Our target was a DUF1653 domain-containing protein from Lishizhenia.

Target sequence (residues written without a prefix): MEHKVKDFPQYRRLFNGKSYYKITSSSEFVELQQVGEKWFCYQIKAAQYFEILRLNDMLETSDLYLEIPAQEYLTIEQQIAD

Starting antibody Fv (heavy chain H: and light chain L:, each numbered sequentially): VH: QVQLQESGPGLVKPSETLSLTCTVSGGSISSSRGAWGWIRQPPGKGLEWIGSIFFNGSTNYNPSLKSRVTISVDTSKNQFSLKMNSMTAADTAVYYCAREVLNPVSPRININDFMLFYWGQGTLVTVSS VL: QSALTQPPSVSGAPGQRVAISCTGSSANIGPDIEVHWYQQLPRTAPKLLIYGNSYRRSGVPDRFSGSQSGTSASLVITGLQPEDEADYFCQSTDRNTANVVFGTGTKVTVL

Folding the sequences together gives this model.
């Protein structure tokens, strides 16, 4: 773990466009998930091993979890506040 | 991009132990809190999951094989391994290692939903005298 | 020990539609248990094609689609191409044991 995981926050979009992620540390992330036409916000502090696995997948599977600019995430987050 | 490569003997004598290693590149097991698996495919037949190992050291094995199988991780070598005791001709197969990834669209209450996302090339193991 | 059931083979001419069924117990396929699909070209390792019943992996053409209803899932190939000739496997995870469960496999032949 020499250089890429140290720079937080990091932003990801699931390739299918149905979820957006703000990864705030090696153990914390926010998920914006589309269900139907609505977006839901989940704040995750990864303590259970499946949550840790999900965070790891976000960092290490770039053809599933695409890196995105912060503004792309923020645009979706603003829709939830409405 | 994560890549996986199996290595080990292509020929094993009956009753002996198979030992295979999967080397991970393009990513790091030591920095990774991931999941890894072994799958086999007898010639001309389907896929059989052998078992999985998770970053916390826990394992899950195919019940039909679990008395003979051990999966382990060596984070310092970026490898995980399969040992299968008491090999028979029925164990002749192509053996694959894989990186397991959680289904990102799984219903929230079902967190056991793994996909075999990256596969090694496979290595043929023949059990023969 | 359980396996998902698939037809052994299906065939179609180029441009046609083929469908592959995948059936399991309620512990293997259901509303909270999704199905993934793999393509295995001759002499190669399987590759993940469809995940979460219906989502295509990056690089998979849109002529591949998937669905799930009840305890069954389906992979559909429209506009069948010669390069689609392969073995196809479905896969899920058992609700109770967390075992990875593969389908019996289907050979797609392009006539």
């Amino acid at each position: 773990m020499e250089h890429k995981v140290k720079d937080f926050p990091q932003y990801r979009r699931l390739f299918n466009g149905k979820s957006y992620y703000k990864i705030t540390s090696s153990s914390e992330f926010v998920e914006l998930q589309q269900v139907g036409e609505k977006w839901f916000c989940y704040q995750i502090k990864a303590a259970q091993y499946f949550e840790i696995l999900r965070l790891n997948d976000m960092l290490e599977t770039s053809d599933l979890y695409l890196e995105i600019p912060a503004q792309e995430y923020l645009t979706i987050e603003q829709q939830i506040a409405d | 991009q994560v890549q996986l490569q199996e290595s080990g003997p292509g020929l094993v004598k009956p009753s002996e132990t198979l030992s295979l290693t999967c080397t991970v590149s393009g990513g790091s097991i030591s920095s990774s809190r991931g999941a890894w698996g072994w799958i086999r495919q007898p010639p001309g037949k389907g896929l059989e999951w052998i078992g999985s190992i998770f970053f916390n050291g826990s394992t899950n094995y195919n019940p039909s094989l679990k008395s003979r199988v051990t999966i382990s991780v060596d984070t310092s070598k970026n490898q995980f391994s399969l040992k299968m005791n008491s090999m028979t001709a029925a164990d002749t197969a192509v053996y694959y290692c894989a990186r397991e990834v959680l289904n990102p669209v799984s219903p929230r209450i079902n967190i056991n939903d793994f996909m075999l996302f990256y596969w090694g090339q496979g290595t043929l193991v023949t059990v023969s005298s | 020990q359980s396996a998902l059931t698939q037809p052994p083979s299906v065939s179609g001419a180029p441009g046609q539609r083929v469908a592959i069924s995948c059936t399991g117990s309620s512990a293997n396929i259901g509303p909270d248990i999704e199905v993934h699909w793999y393509q295995q070209l001759p002499r190669t390792a399987p590759k993940l094609l469809i995940y979460g019943n219906s989502y295509r992996r990056s690089g998979v053409p849109d002529r591949f689609s998937g669905s799930q209803s009840g305890t069954s899932a389906s992979l559909v190939i429209t506009g069948l191409q010669p390069e689609d000739e392969a073995d196809y496997f479905c896969q899920s995870t058992d609700r109770n044991t967390a075992n990875v469960v593969f389908g019996t496999g289907t050979k797609v032949t392009v006539l």

Nothing here was measured; every structure and outcome was predicted.

## Variant 1: H:P104S and H:Y118L

We began with two mutations in CDR-H3. H:P104 rested against the target's L14, L64 and Y65, while H:Y118 only grazed E60, T61 and S62.

The variant was predicted to bind far worse than the start, which remained the current lead. It could not be placed reliably on the target. A small polar serine may have suited that hydrophobic patch poorly, but either mutation could have been responsible.

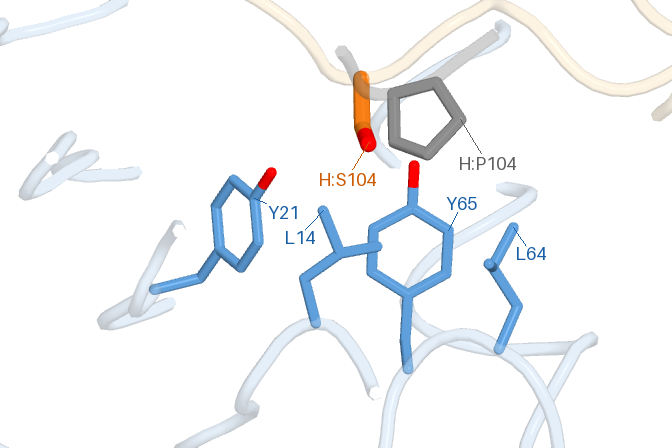
H:P104S beside L14, Y21, L64 and Y65, with the old side chain gray, the new one orange and target residues blue. The close-ups each come from a single predicted structure, whose polar contacts are dashed; the text follows the consensus of the predictions, so the two can differ.

## Variant 2: H:I109G

Next, glycine replaced a CDR-H3 isoleucine that had no lasting contact with the target.

This came out ahead in the prediction and became the current lead. Glycine found no partner either, so the contacts did not explain the gain. Perhaps the loop settled more easily without an unused, β-branched hydrophobic side chain.

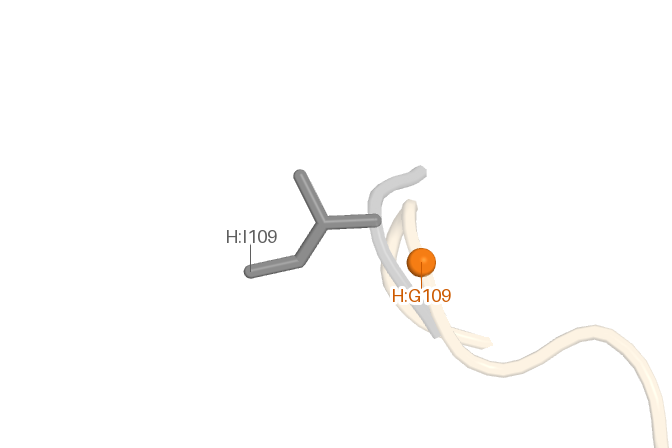
H:I109G, with no target residue near enough to draw.

## Variant 3: H:R33L

Over in CDR-H1, H:R33 lay against the target's helical residues I52 and N56, with a backbone hydrogen bond to N56.

With leucine, the modelled interaction got weaker, so arginine stayed. The same contacts survived, leaving no obvious cause. One possibility was the loss of positive charge near the acidic D57 and E60.

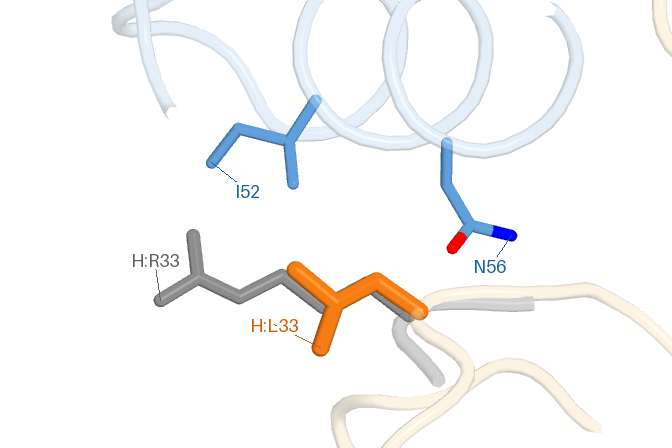
H:R33L with target residues I52 and N56.

## Variant 4: H:P104W and L:Y55E

Here tryptophan replaced the proline on L14, L64 and Y65, and glutamate replaced a CDR-L2 tyrosine that leaned on N16.

The result was expected to be a much weaker binder and was dropped. No dependable pose emerged. Tryptophan may have been too bulky for the proline's site, though the added negative charge could also have hurt.

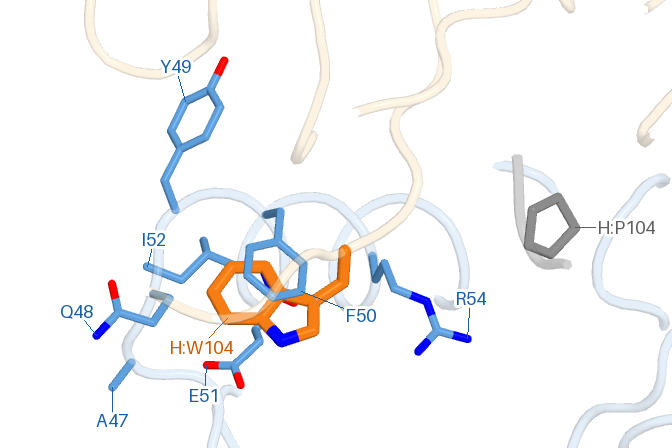
H:P104W, with the variant laid onto the earlier design's pose, near target residues including Y49, F50, E51 and R54.

## Variant 5: H:S32P and H:P104I

This pair put proline in place of a CDR-H1 serine that hydrogen-bonded to N56, and isoleucine in place of H:P104 on its hydrophobic patch.

It fell far behind the current lead in the prediction, with no trustworthy pose. Polar, aromatic and aliphatic replacements of H:P104 had now fared alike, suggesting that its ring mattered for fit or loop shape. Each came with a second mutation, however, and this one removed a hydrogen-bonding hydroxyl.

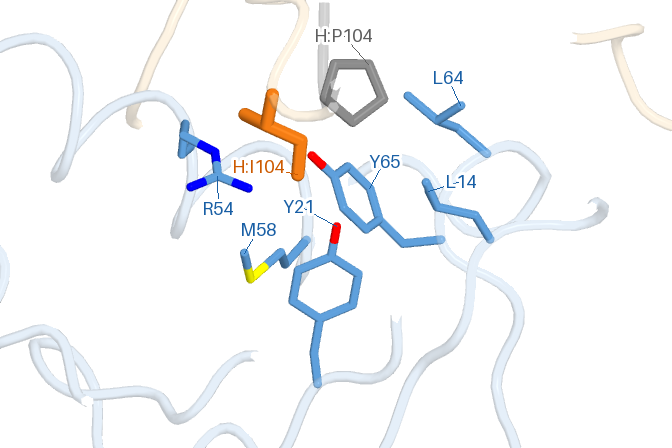
H:P104I, with the variant laid onto the earlier design's pose, among target residues including L14, M58, L64 and Y65.

## Variant 6: H:Y118L and L:R57Q

Both positions met the target's loop residue D63. In the current lead, H:Y118 touched T61 and D63 and hydrogen-bonded to the latter, while L:R57 in CDR-L2 formed a salt bridge with it.

Predicted binding was far worse, and neither mutation was kept. The pose was too uncertain to read, but removing two polar partners of one aspartate was a plausible cause.

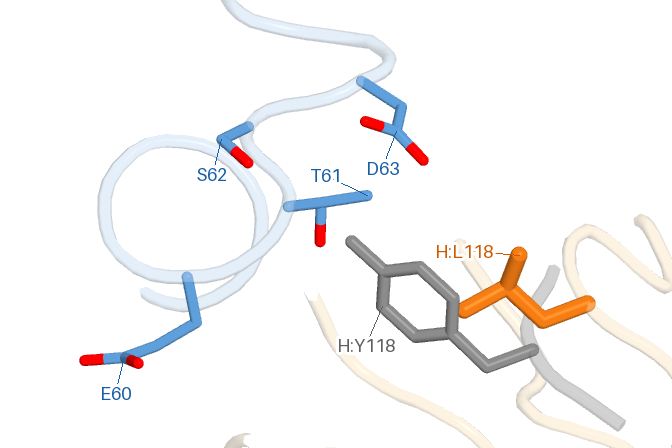
H:Y118L with target residues E60, T61, S62 and D63.

## Variant 7: H:G34S

Back in CDR-H1, serine replaced a glycine that just brushed L53 and N56.

The variant was expected to be a weaker binder, so glycine remained. Serine did gain a hydrogen bond to N56, but a new bond need not pay for itself. The loop may have needed glycine's small size or backbone freedom this close to the helix.

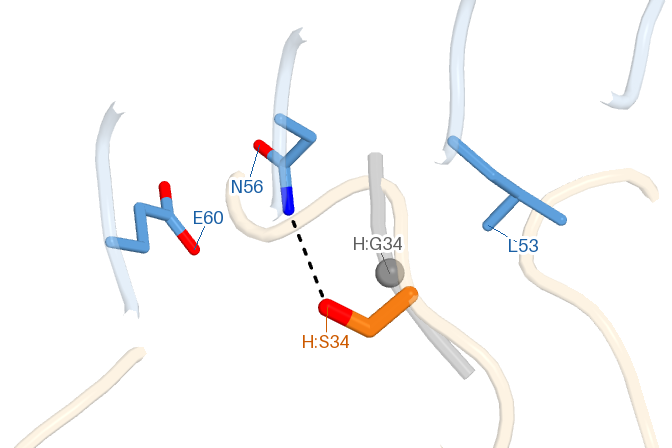
H:G34S with target residues L53, N56 and E60.

## Variant 8: H:F54R and L:R57Y

Now one chain lost an aromatic ring and the other gained one. H:F54 in CDR-H2 had rested on Y49, and L:R57 had held its salt bridge to D63.

The modelled interaction got stronger, and both mutations joined H:I109G in the current lead. H:R54 made no persistent contact, but L:Y57 lay against F15 and hydrogen-bonded to the backbone of D63. Elsewhere, H:P104 gained a backbone hydrogen bond to the target's R54, H:R108 reached Y42, and L:Y51 traded its L64 contact for a hydrogen bond to N16. Tyrosine's ability to link two target loops offered a likely explanation, although neither mutation was tried alone.

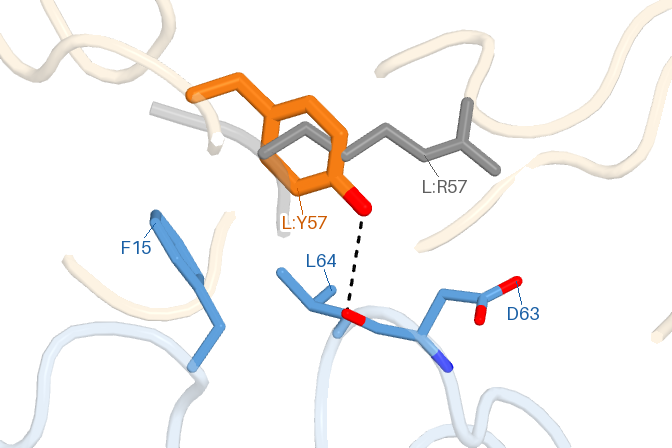
L:R57Y with target residues F15, D63 and L64.

## Variant 9: L:Y57K

What if that tyrosine, touching F15 and the D63 backbone, gave way to a positive charge again?

The lysine variant was predicted to bind worse and was set aside. Lysine scarcely reached D63, L:Y51 shifted from F15 and N16 back to L64, and H:P104 lost its backbone bond. This site seemed to value a hydroxyl-bearing ring over a charge.

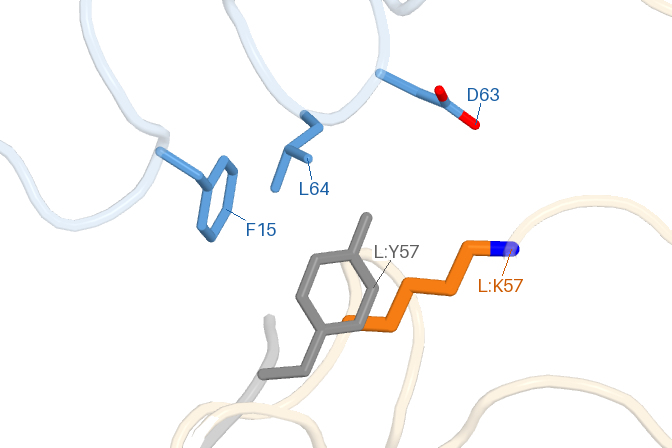
L:Y57K with target residues F15, D63 and L64.

## Variant 10: H:N110G and H:N112M

These CDR-H3 asparagines sat at the fringe of the interface, H:N110 skimming F50 and H:N112 skimming Y49.

Predicted binding was essentially unchanged, and the current lead stood. Methionine settled against Y49 and F50, while glycine still only skimmed F50. However, H:I111 left F50, and H:R33 and H:P104 lost backbone hydrogen bonds, so gains and losses may have cancelled.

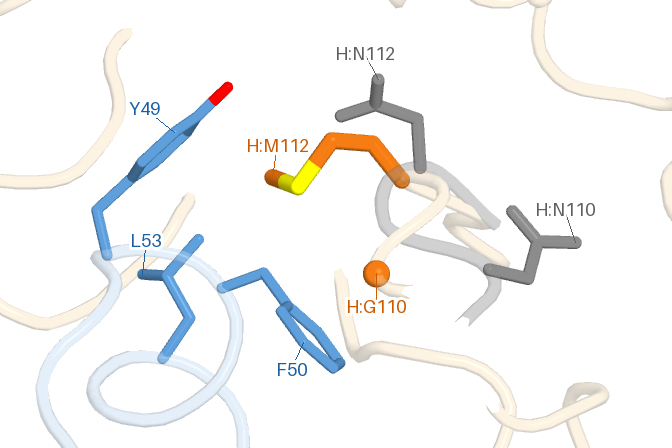
H:N112M and H:N110G with target residues Y49, F50 and L53.

## Variant 11: H:I29V and H:F117Y

Both mutations were conservative. H:I29 in CDR-H1 had no regular target partner, while H:F117 in CDR-H3 pressed against D63 and L64.

The pair came out behind in the prediction and was discarded. Valine reached E60, and tyrosine kept the ring's contacts while adding a hydrogen bond to D63. Meanwhile, L:Y57 switched from the backbone of D63 to its side chain, and H:Y118 lost T61. The extra hydroxyl may have disturbed an already well-served site, though the valine could have contributed.

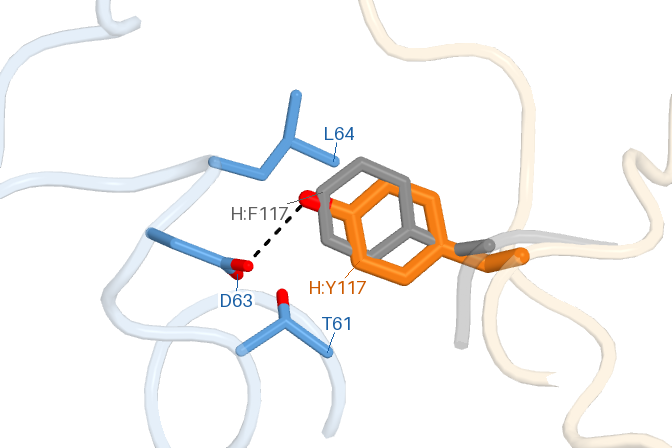
H:F117Y with target residues T61, D63 and L64.

## Variant 12: H:R99T and H:E100L

At the base of CDR-H3, two charges were removed. H:R99 had formed a salt bridge with D57, which H:E100 hardly touched.

The modelled interaction weakened, so both original residues stayed. Threonine made no stable contact, and leucine remained marginal. Although H:R54 picked up Y49, H:P104 lost its backbone bond. The missing salt bridge was the simplest explanation, without being isolated.

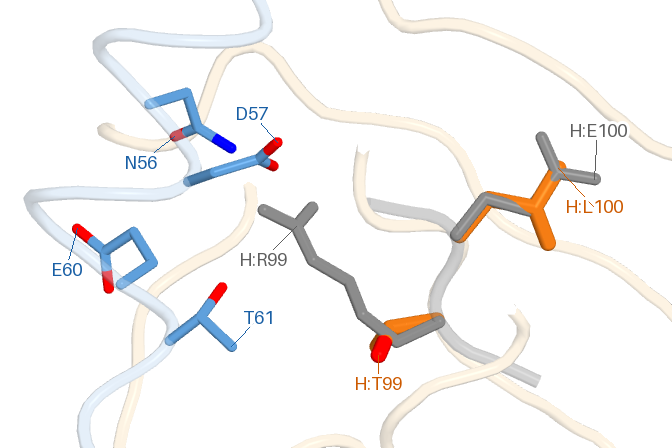
H:R99T and H:E100L with target residues N56, D57, E60 and T61.

## Variant 13: H:L102G and H:N112R

Further along the loop, H:L102 nestled against F50, L53 and R54 and made a backbone hydrogen bond to D57. H:N112 only grazed Y49.

This variant was predicted to bind worse than the current lead and went no further. Glycine preserved the backbone bond but lost the side-chain contacts, and H:P104 and L:Y57 lost hydrogen bonds. H:R112 and H:F114 both reached F50, apparently too little to replace leucine's hydrophobic cover of the helix.

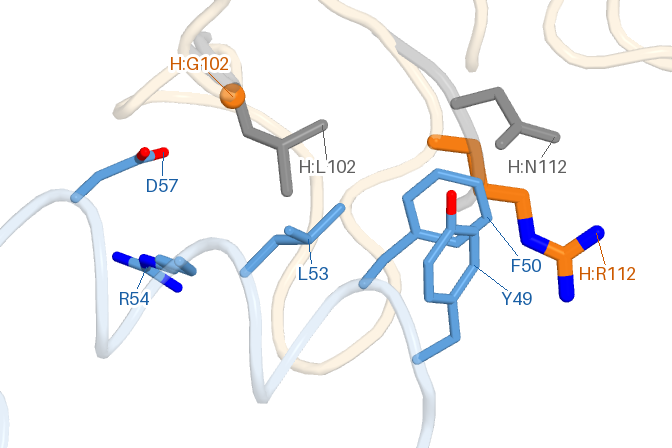
H:L102G and H:N112R with target residues Y49, F50, L53, R54 and D57.

## Variant 14: H:R108K and L:Y51K

Here each chain received a lysine. H:R108 in CDR-H3 had touched Y42, close to the like charge of the target's R54. The framework residue L:Y51 had contacted F15 and hydrogen-bonded to N16.

The modelled interaction got much weaker, and the pair was dropped. H:K108 had no steady partner, while L:K51 lay against F15 and L64 without the N16 bond. H:L102 and H:P104 also lost their hold on the target's R54. Placing a charge against hydrophobic residues may have been costly, but the two effects could not be separated.

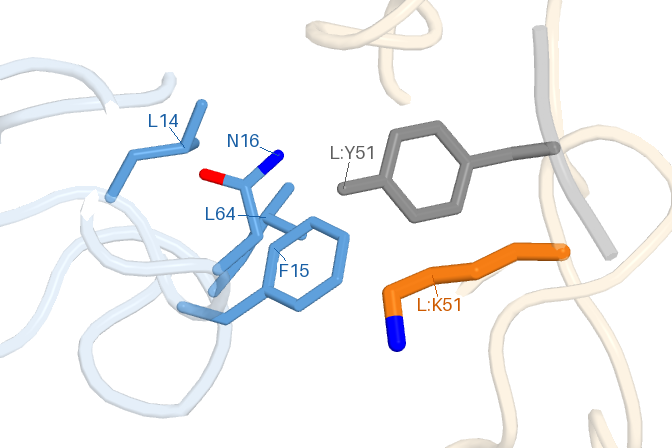
L:Y51K with target residues L14, F15, N16 and L64.

## Variant 15: H:A35I and H:R99H

Isoleucine replaced a CDR-H1 alanine that lightly touched L53, and histidine replaced the arginine paired with D57.

In the prediction, this came out far behind, leaving the current lead in place. Isoleucine did meet L53, but histidine found no partner, H:R33 lost N56, and H:F55 lost I52. Shorter and mostly neutral, histidine was probably a poor substitute for arginine, and the bulkier isoleucine may have displaced its neighbours.

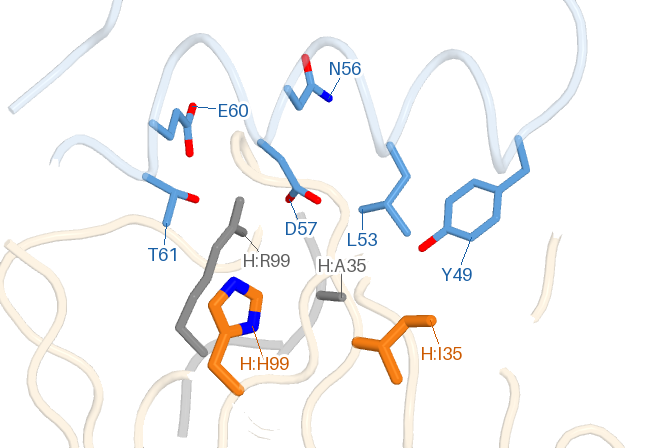
H:R99H and H:A35I with target residues including L53, N56, D57 and E60.

## Variant 16: H:G109R and H:N112P

We then revisited two CDR-H3 positions. H:G109 had no consistent target contact, and H:N112 merely brushed Y49.

The variant was expected to be a stronger binder and became the current lead. Arginine reached the target's strands, forming a salt bridge with E31 and lying along I44, while proline rested on F50. New hydrogen bonds linked H:F55 to Y49, H:N103 to R54 and H:N110 to Q48, although some contacts went, including H:R108 with Y42. Unlike the original isoleucine, arginine had the reach and charge to pair with E31, which plausibly helped alongside the change at H:112.

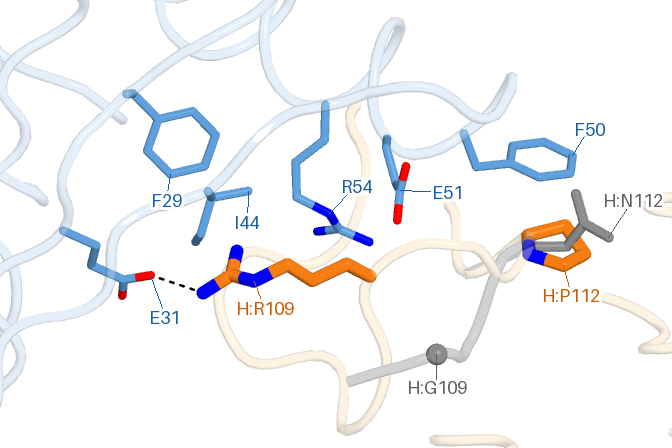
H:G109R and H:N112P, with the earlier binder laid onto the variant's pose, near target residues including E31, I44 and F50.

## Variant 17: H:P112A

What did the proline resting on F50 contribute? Here alanine took its place.

The modelled interaction stayed about level, and the current lead kept proline. Alanine also touched F50, suggesting that a small nonpolar side chain sufficed without the ring.

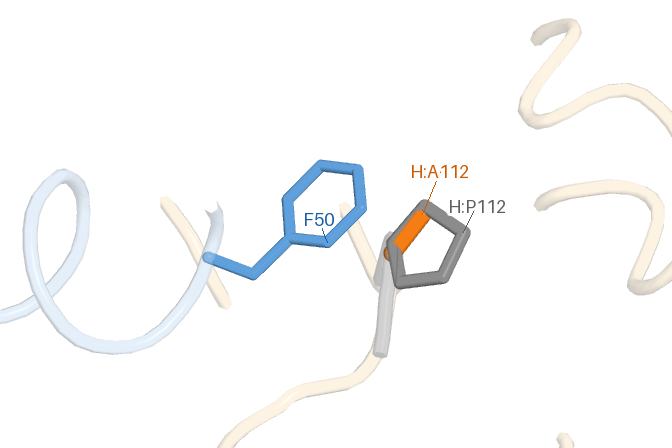
H:P112A with target residue F50.

## The resulting design

The best design was variant 16, carrying H:F54R, H:I109R (by way of glycine), H:N112P and L:R57Y. It was predicted to bind far better than the start, with a confidently modelled interface.

Its sequence: VH: QVQLQESGPGLVKPSETLSLTCTVSGGSISSSRGAWGWIRQPPGKGLEWIGSIRFNGSTNYNPSLKSRVTISVDTSKNQFSLKMNSMTAADTAVYYCAREVLNPVSPRRNIPDFMLFYWGQGTLVTVSS VL: QSALTQPPSVSGAPGQRVAISCTGSSANIGPDIEVHWYQQLPRTAPKLLIYGNSYRYSGVPDRFSGSQSGTSASLVITGLQPEDEADYFCQSTDRNTANVVFGTGTKVTVL

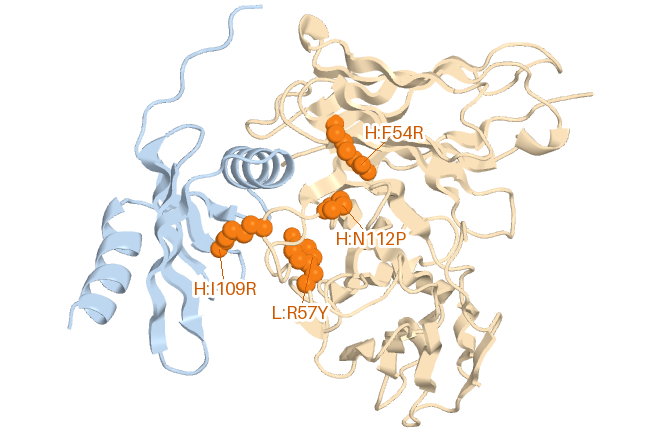
The whole final complex, with the target pale blue, the binder pale orange and side chains that differ from the start as orange spheres.

So what did this target want? Along its helical face, the predictions favored hydrophobic side chains at H:F55, H:L102 and H:F114 against Y49, F50, I52 and L53, with arginines at H:33 and H:99 for the acidic D57 and E60. They also favored proline at H:104 against L14, L64 and Y65, though that evidence came only from paired mutations.

Around the target's F15 and T61 to L64 loops, the preference was for aromatic rings at H:F117, H:Y118, L:Y51 and L:Y57. Arginine at H:109 suited E31, in company with proline or alanine at H:112 against F50.

The variants that fared worse in the predictions suggested what to avoid: replacing H:P104, stripping the charge from H:R33 or H:R99, trimming H:L102, enlarging H:G34 or H:A35, and putting lysine beside F15. An added hydrogen bond was no guarantee of better predicted binding.